Side-chain swaps in a minibinder against a cyanobacterial HTH hxlR-type protein

The target is an HTH hxlR-type domain-containing protein from Cyanobacteriota: MNINKSCSNHDSNHPKQQFDQNYPIEYTIDLIGSKWSIGILRELLNGNRRTHQLTKALPGISSKILTLRLRTLEKHGIIQRKVYPEIPPHVEYSLTEKGRELQPVIAILKQVGQRLLSQEDAFCPLKMNAKVT

The starting minibinder is: SEEEEEEEIQEVVEELKSVKSGAIEKLEKGEISKEEAAEALLAAIEKHKEAIKNLEPEESEELFELLAEMIDVIEEGLGLNEYLEAELEALLN

Structure prediction before any mutation:
Amino acid sequence: MNINKSCSNHDSNHPKQQFDQNYPIEYTIDLIGSKWSIGILRELLNGNRRTHQLTKALPGISSKILTLRLRTLEKHGIIQRKVYPEIPPHVEYSLTEKGRELQPVIAILKQVGQRLLSQEDAFCPLKMNAKVT
Amino acid sequence: SEEEEEEEIQEVVEELKSVKSGAIEKLEKGEISKEEAAEALLAAIEKHKEAIKNLEPEESEELFELLAEMIDVIEEGLGLNEYLEAELEALLN
């Protein structure tokens, strides 16, 4: 089997799923895995944001969850935090260069989601109710 | 009292660090799966949920840094889904 590694992939004997750097899709999903993280990234693609702007753009998020998501993204090098020394001081978040690499992922998620939602709308009870009156 | 509250927070931090380190060590040795590690960390957070709910992030930078690290492991093990997100929100708020 040594020579066959390039021709076939027998995964059962490889501990790939936790530590294998050959799993780039899973790596990317881990960077942006939460719906809140996707929302944060989407907002930061449109410009730098203060914490309260992120809260308002993400209805339903608590300050604790937002803080935790921001720290995870910062730890992964996806966003950066800047403190402006004014009175009172404020904090802004922005995408890093690494974080901007996720822009095509966000764009394609939106595009595919729009297409799939259109297929769900093709069988819609509201359309049937509108015909019946 | 302030001294009692600070001791309680530090005890939570130390226990969560211990559970996290133990789970990661077992995961690296192949003794548990990443799903099992995630469940152990989630259970540890749940054990201390009342103490965590009573704190704002500004009250303990160390605790919330640790929680972010643990949640990262939890999501890696249990995957992206709305049920885990809702459970984490209920647990922390």

All structures and outcomes here are computed from models of the binding interface, and none is measured.

The first variant, p.Glu61Arg with p.Asp72Asn in binder helix 3, scores below the starting design. Neither docks reliably, so contacts cannot explain the difference. The start remains the parent, the best design so far, on which new swaps are made.

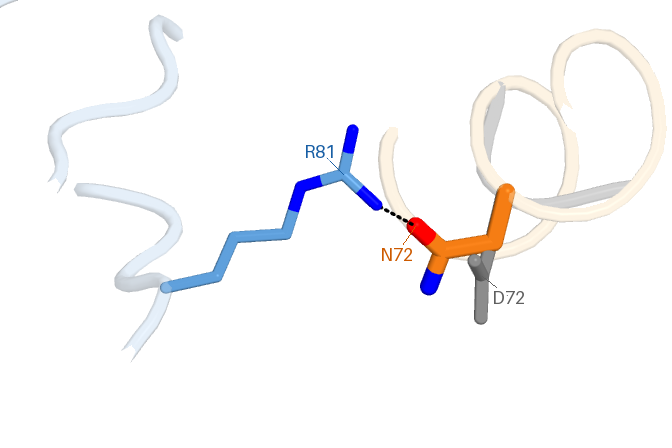
The p.Asp72Asn site near target Arg81, with the parent laid onto the variant's pose (old side chain gray, new orange, target blue). Only one of the repeated predictions is pictured each time, with dashes for its possible hydrogen bonds; the text follows the consensus of the predictions, so the two can differ.

With p.Asn54Lys in helix 2 and p.Asp72Glu, predicted binding is stronger. The binder now takes a definite position, in which Glu72 forms a salt bridge with target Lys75 and a hydrogen bond with target His76, while Lys54 only grazes target Lys64. Glutamate's extra methylene may give the acid the reach it needs, though neither swap is tested alone. This variant becomes the parent.

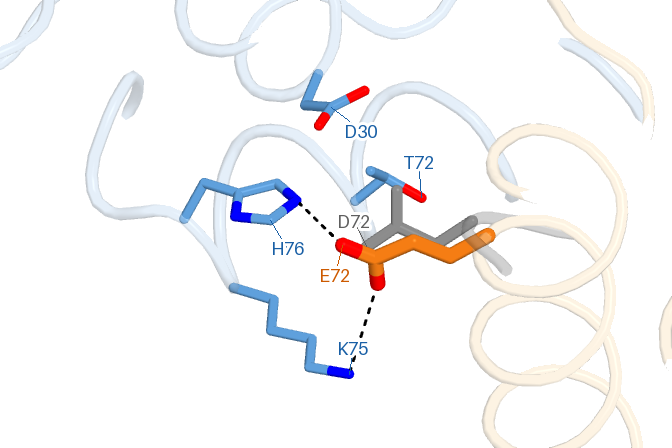
The p.Asp72Glu site with target Asp30, Thr72, Lys75 and His76.

The swap p.Glu85Gln in helix 4 scores far below the parent. Glu85 hydrogen-bonds to target Trp36 and forms a salt bridge with target Arg69; with glutamine, the model cannot place the binder. The side chains are similar in size, suggesting that this parent depends on the charge.

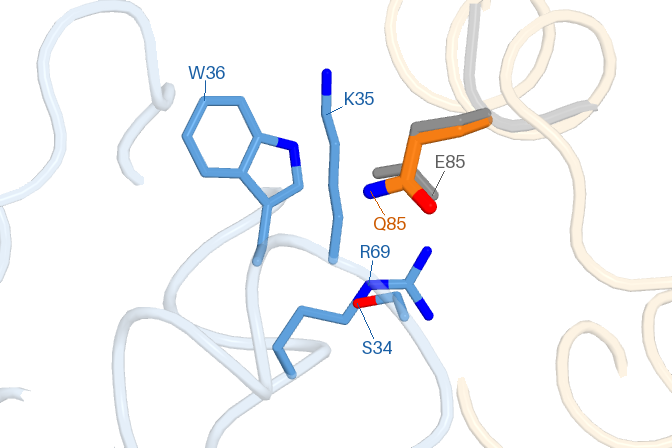
The p.Glu85Gln swap on the parent's pose, with target Ser34, Lys35, Trp36 and Arg69.

Pairing p.Glu65Asp with p.Leu92Asp makes predicted binding much weaker. In the parent, Glu65 brushes target Arg71, and Leu92 in helix 4 has a backbone hydrogen bond with target Lys64. Such a bond need not depend on leucine, so the variant's uncertain docking may instead reflect aspartate's poor fit in helices.

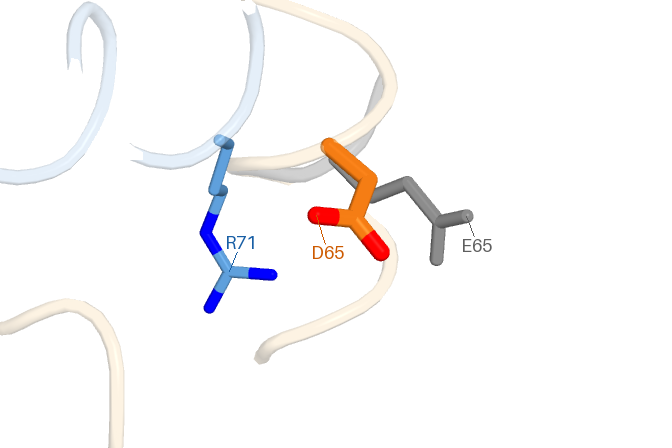
The p.Glu65Asp swap on the parent's pose, beside target Arg71.

A variant with p.Glu61Trp, p.Glu75Asp and p.Leu92Tyr is expected to be a far weaker binder. It has no settled placement. Shortening Glu75 in helix 3 could break its salt bridge with target Arg69, but the new aromatic rings near target Arg71 and Lys64 are also suspects.

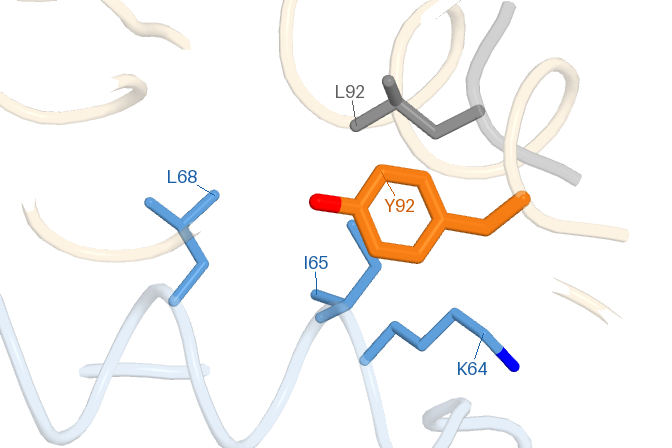
The p.Leu92Tyr site with target Lys64, Ile65 and Leu68.

The loop swap p.Leu80His scores above the parent and is carried forward. Leu80 rests against target Ile29 and Gly33, whereas His80 keeps only the Gly33 contact. A polar ring may suit the neighborhood of target Asp30 and Ser34, but the contacts themselves do not explain the gain.

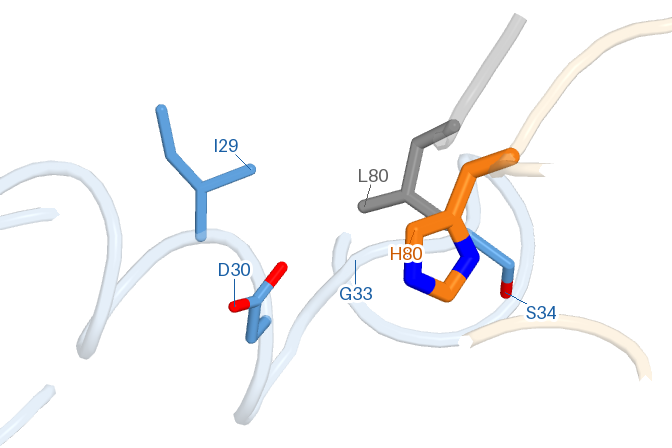
The p.Leu80His site with target Ile29, Asp30, Gly33 and Ser34.

Tried on the His80 parent, p.Glu85Gln again makes predicted binding much weaker. Glu85 still links target Trp36 and Arg69 in this parent, and the neutral amide again leaves the docking unresolved.

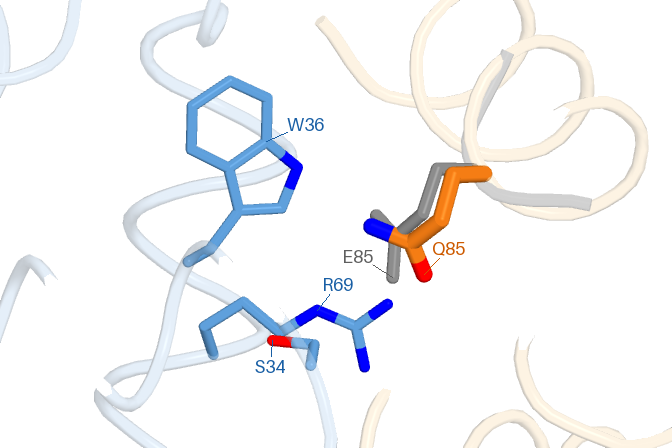
The p.Glu85Gln swap on the parent's pose, with target Ser34, Trp36 and Arg69.

Together, p.Leu67Val, p.Ala68Ser, p.Glu85Met and p.Leu92Ile score far below the parent. Binder Leu67 and Ala68 only skim the target around its Leu68, while methionine cannot reproduce Glu85's salt bridge. That loss may be why no clear complex emerges, though β-branched valine and isoleucine could also strain their helices.

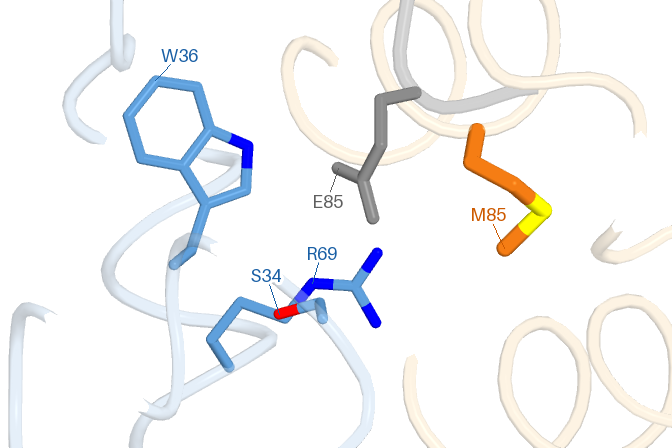
The p.Glu85Met swap on the parent's pose, with target Ser34, Trp36 and Arg69.

Combining p.Ala68Tyr, p.Glu76Ser and p.Glu85Trp leaves the design much less likely to bind, by the model. Binder Glu76 has no lasting target contact to lose. Likelier causes of the unreliable docking are crowding at position 68 and removal of the acid facing target Arg69.

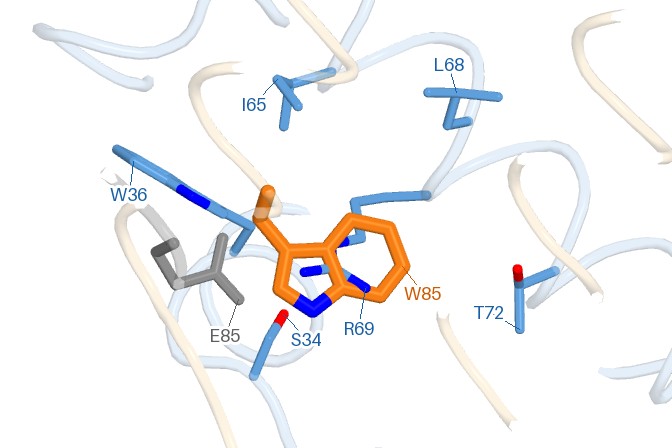
The p.Glu85Trp swap on the parent's pose, with target Ser34, Trp36, Ile65, Leu68, Arg69 and Thr72.

With p.Ile71Ala, p.His80Ser, p.Leu92Ser and p.Asn93Gln, predicted binding is far weaker. The parent's Ile71 lies against target Leu68, and its Asn93 hydrogen-bonds to target Ser62. Three swaps shrink side chains, so lost packing may explain why the variant finds no firm position.

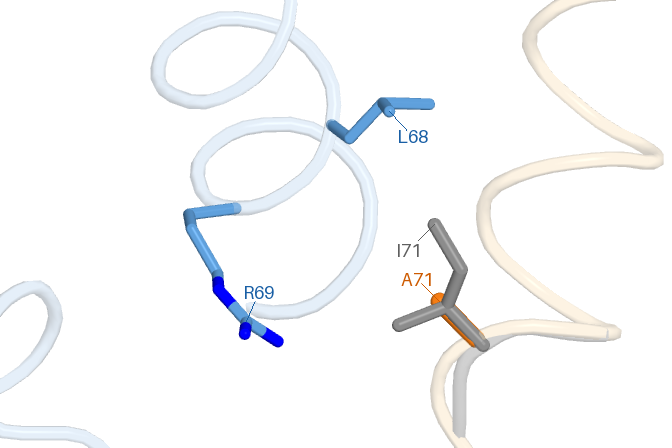
The p.Ile71Ala swap on the parent's pose, with target Leu68 and Arg69.

The set p.Pro57Leu, p.Glu72Tyr and p.Asn93Leu scores far below the parent. There, loop residue Pro57 sits against target Lys64 and Thr67, while Glu72 and Asn93 hydrogen-bond to target His76 and Ser62. The variant's placement is uncertain, perhaps because it gives up a rigid proline and alters both polar partners.

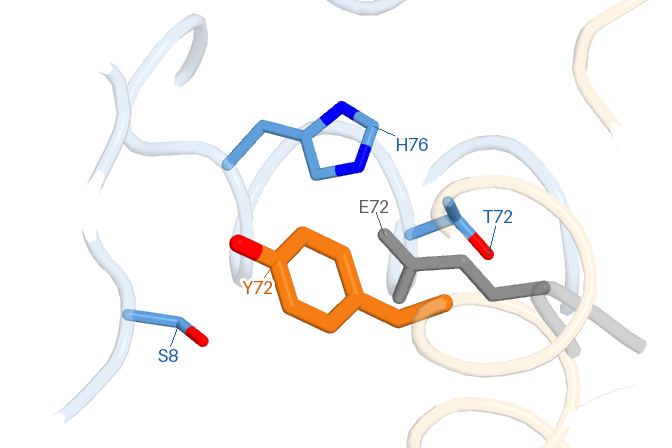
The p.Glu72Tyr site with target Ser8, Thr72 and His76.

Alone, p.Pro57Tyr is expected to give a weaker binder. Tyrosine keeps the contact with target Thr67 but trades target Lys64 for packing and a hydrogen bond with target Arg71, which also gains a salt bridge from binder Glu65. Added polar contacts do not guarantee improvement: proline's fit or its shaping of the loop may matter more.

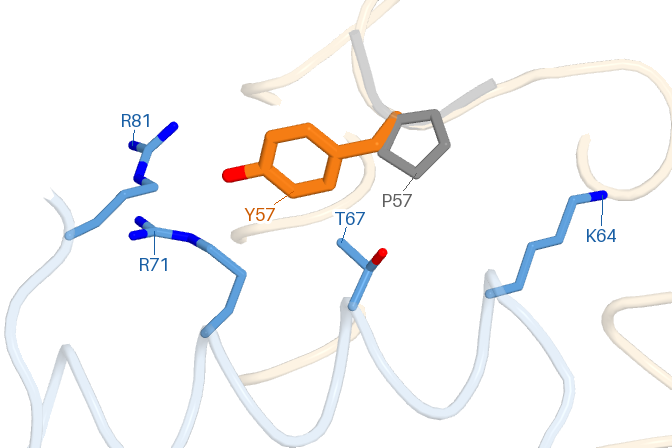
The p.Pro57Tyr site with target Lys64, Thr67, Arg71 and Arg81.

For p.Ile52Gln, p.Leu67Val and p.Asn93Leu, predicted binding is much weaker. The parent's Ile52 in helix 2 has a backbone hydrogen bond with target Lys64. Glutamine might disturb that helix, and a leucine side chain at 93 cannot hydrogen-bond to target Ser62, but without a dependable complex the cause stays open.

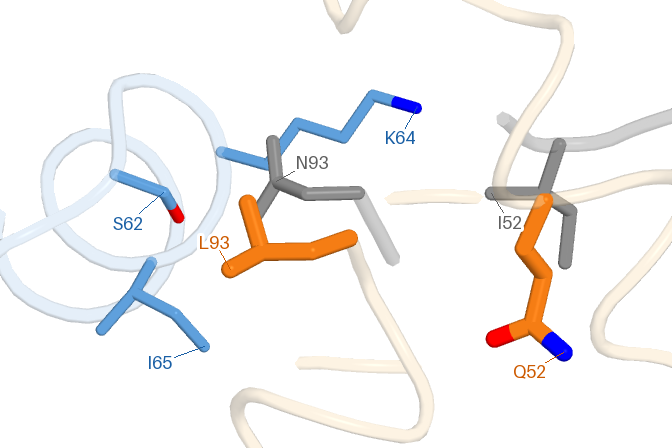
The p.Asn93Leu and p.Ile52Gln sites with target Ser62, Lys64 and Ile65.

The helix 3 swaps p.Glu61Asp, p.Leu66Val and p.Glu76Lys score above the parent, and all are kept. Glu61 forms salt bridges with target Arg71 and Arg81; Asp61 retains only the first. Position 66 has no steady target contact, and binder Glu89 loses a hydrogen bond to target Ser62. Lys76 lightly touches target Asp30, so better charge matching may help, but the contacts give no clear explanation.

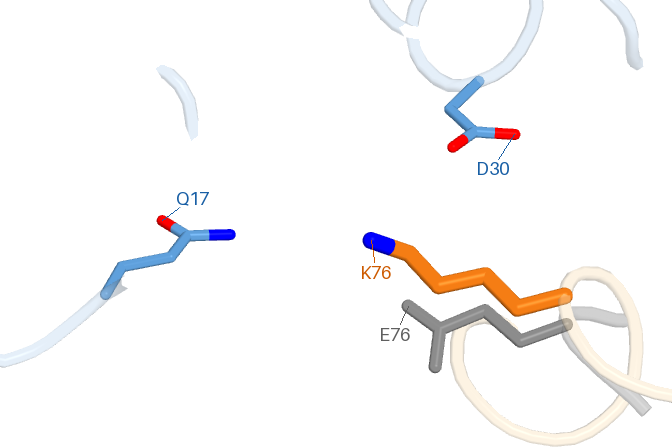
The p.Glu76Lys site with target Gln17 and Asp30.

A variant carrying p.Phe64Glu, p.Glu72Phe and p.Glu85Ile is far less likely to bind, by the model. It puts a charge where Phe64 meets target Lys64 and Leu68, and hydrophobic groups where acids pair with target Lys75 and Arg69. Any of these mismatches could account for its unresolved docking.

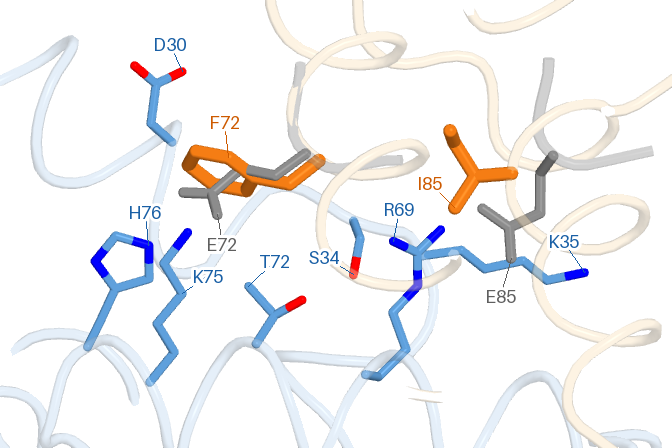
The p.Glu72Phe and p.Glu85Ile swaps on the parent's pose, with target Asp30, Ser34, Lys35, Arg69, Thr72, Lys75 and His76.

By itself, p.Glu85Val scores far below the parent. Short, nonpolar valine hardly reaches target Arg69 and loses glutamate's contacts with target Lys35 and Trp36. Binder His80 also loses its hold on target Ser34, suggesting that the effect spreads to the nearby loop.

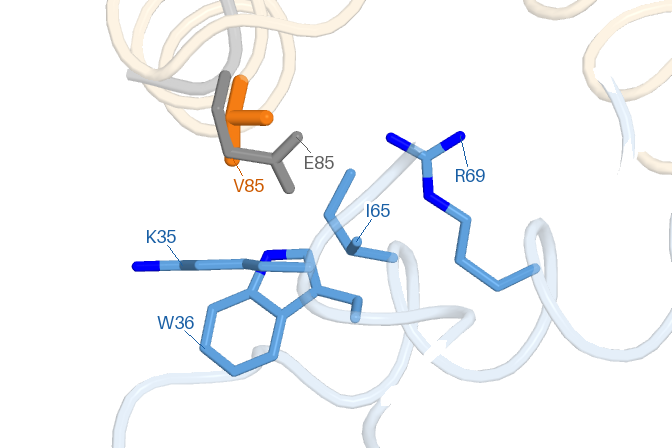
The p.Glu85Val site with target Lys35, Trp36, Ile65 and Arg69.

With p.Glu14Ala, p.Phe64Met, p.Glu69Asp and p.Glu85Gln, the variant is expected to be a stronger binder and becomes the parent. Position 14 in helix 1 makes no steady target contact. Flexible Met64 keeps phenylalanine's contacts and adds target Thr67 and Arg71, while Asp69 turns simple packing against target Lys75 into a salt bridge. Binder Pro57 gains target Ser63, and His80 exchanges a hydrogen bond to the backbone of target Ser34 for one to target Asp30.

Gln85 still touches target Lys35, but loses the bond to Trp36 and holds Arg69 by a hydrogen bond instead of a salt bridge. Since this swap alone scores far below two earlier parents, the other changes probably compensate for it.

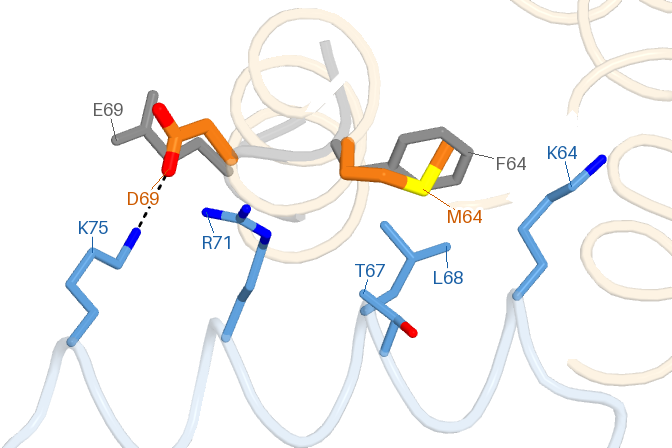
The p.Phe64Met and p.Glu69Asp sites with target Lys64, Thr67, Leu68, Arg71 and Lys75.

The loop swap p.Glu59Gln leaves predicted binding about the same, and the parent stays. Neither side chain engages the target consistently, which fits the lack of effect.

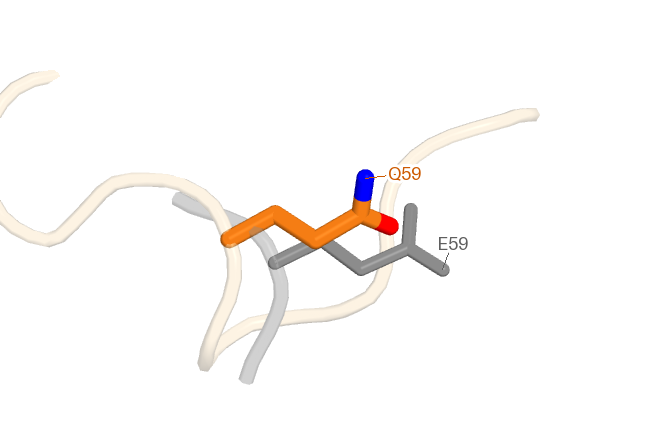
The p.Glu59Gln site, with no target residue close enough to draw.

The best design overall carries p.Glu14Ala, p.Asn54Lys, p.Glu61Asp, p.Phe64Met, p.Leu66Val, p.Glu69Asp, p.Asp72Glu, p.Glu76Lys, p.Leu80His and p.Glu85Gln. It scores far above the start and has a confidently predicted interface.

Its sequence is: SEEEEEEEIQEVVAELKSVKSGAIEKLEKGEISKEEAAEALLAAIEKHKEAIKKLEPEESDELMEVLADMIEVIEKGLGHNEYLQAELEALLN

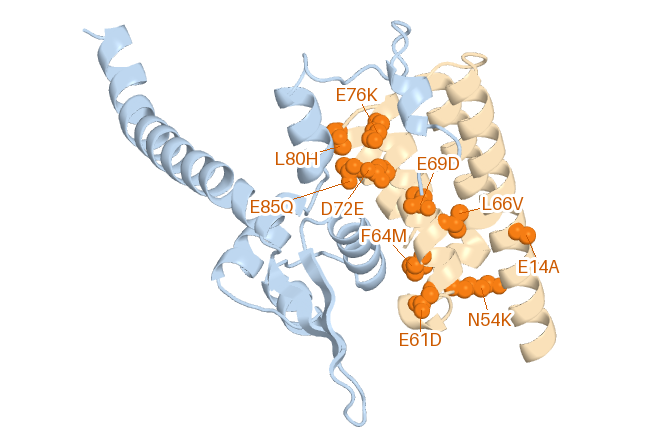
The final complex, with the target pale blue, the binder pale orange and side chains that differ from the start as orange spheres.

Against this target, the predictions favor an acidic face on binder helix 3: Asp61 for target Arg71, Asp69 and Glu72 for target Lys75, and Glu75 for target Arg69, with Glu72 also bonding to target His76. They favor nonpolar packing from Pro57 and Met64 around target Lys64 and Thr67, while binder residues 52, 53, 55 and 92 hold that lysine through backbone hydrogen bonds. Polar side chains complete the interface, with His80 at target Asp30 and Ser34, Glu89 at target Trp36, and Asn93 at target Ser62.

At binder position 85, the predictions favor a polar partner for target Arg69: glutamate, or glutamine only alongside the other changes in the best design. They disfavor hydrophobic residues there and tyrosine at 57. Aromatics at 72 and replacements of Leu92 or Asn93 also look worth avoiding, though that evidence comes only from combined swaps.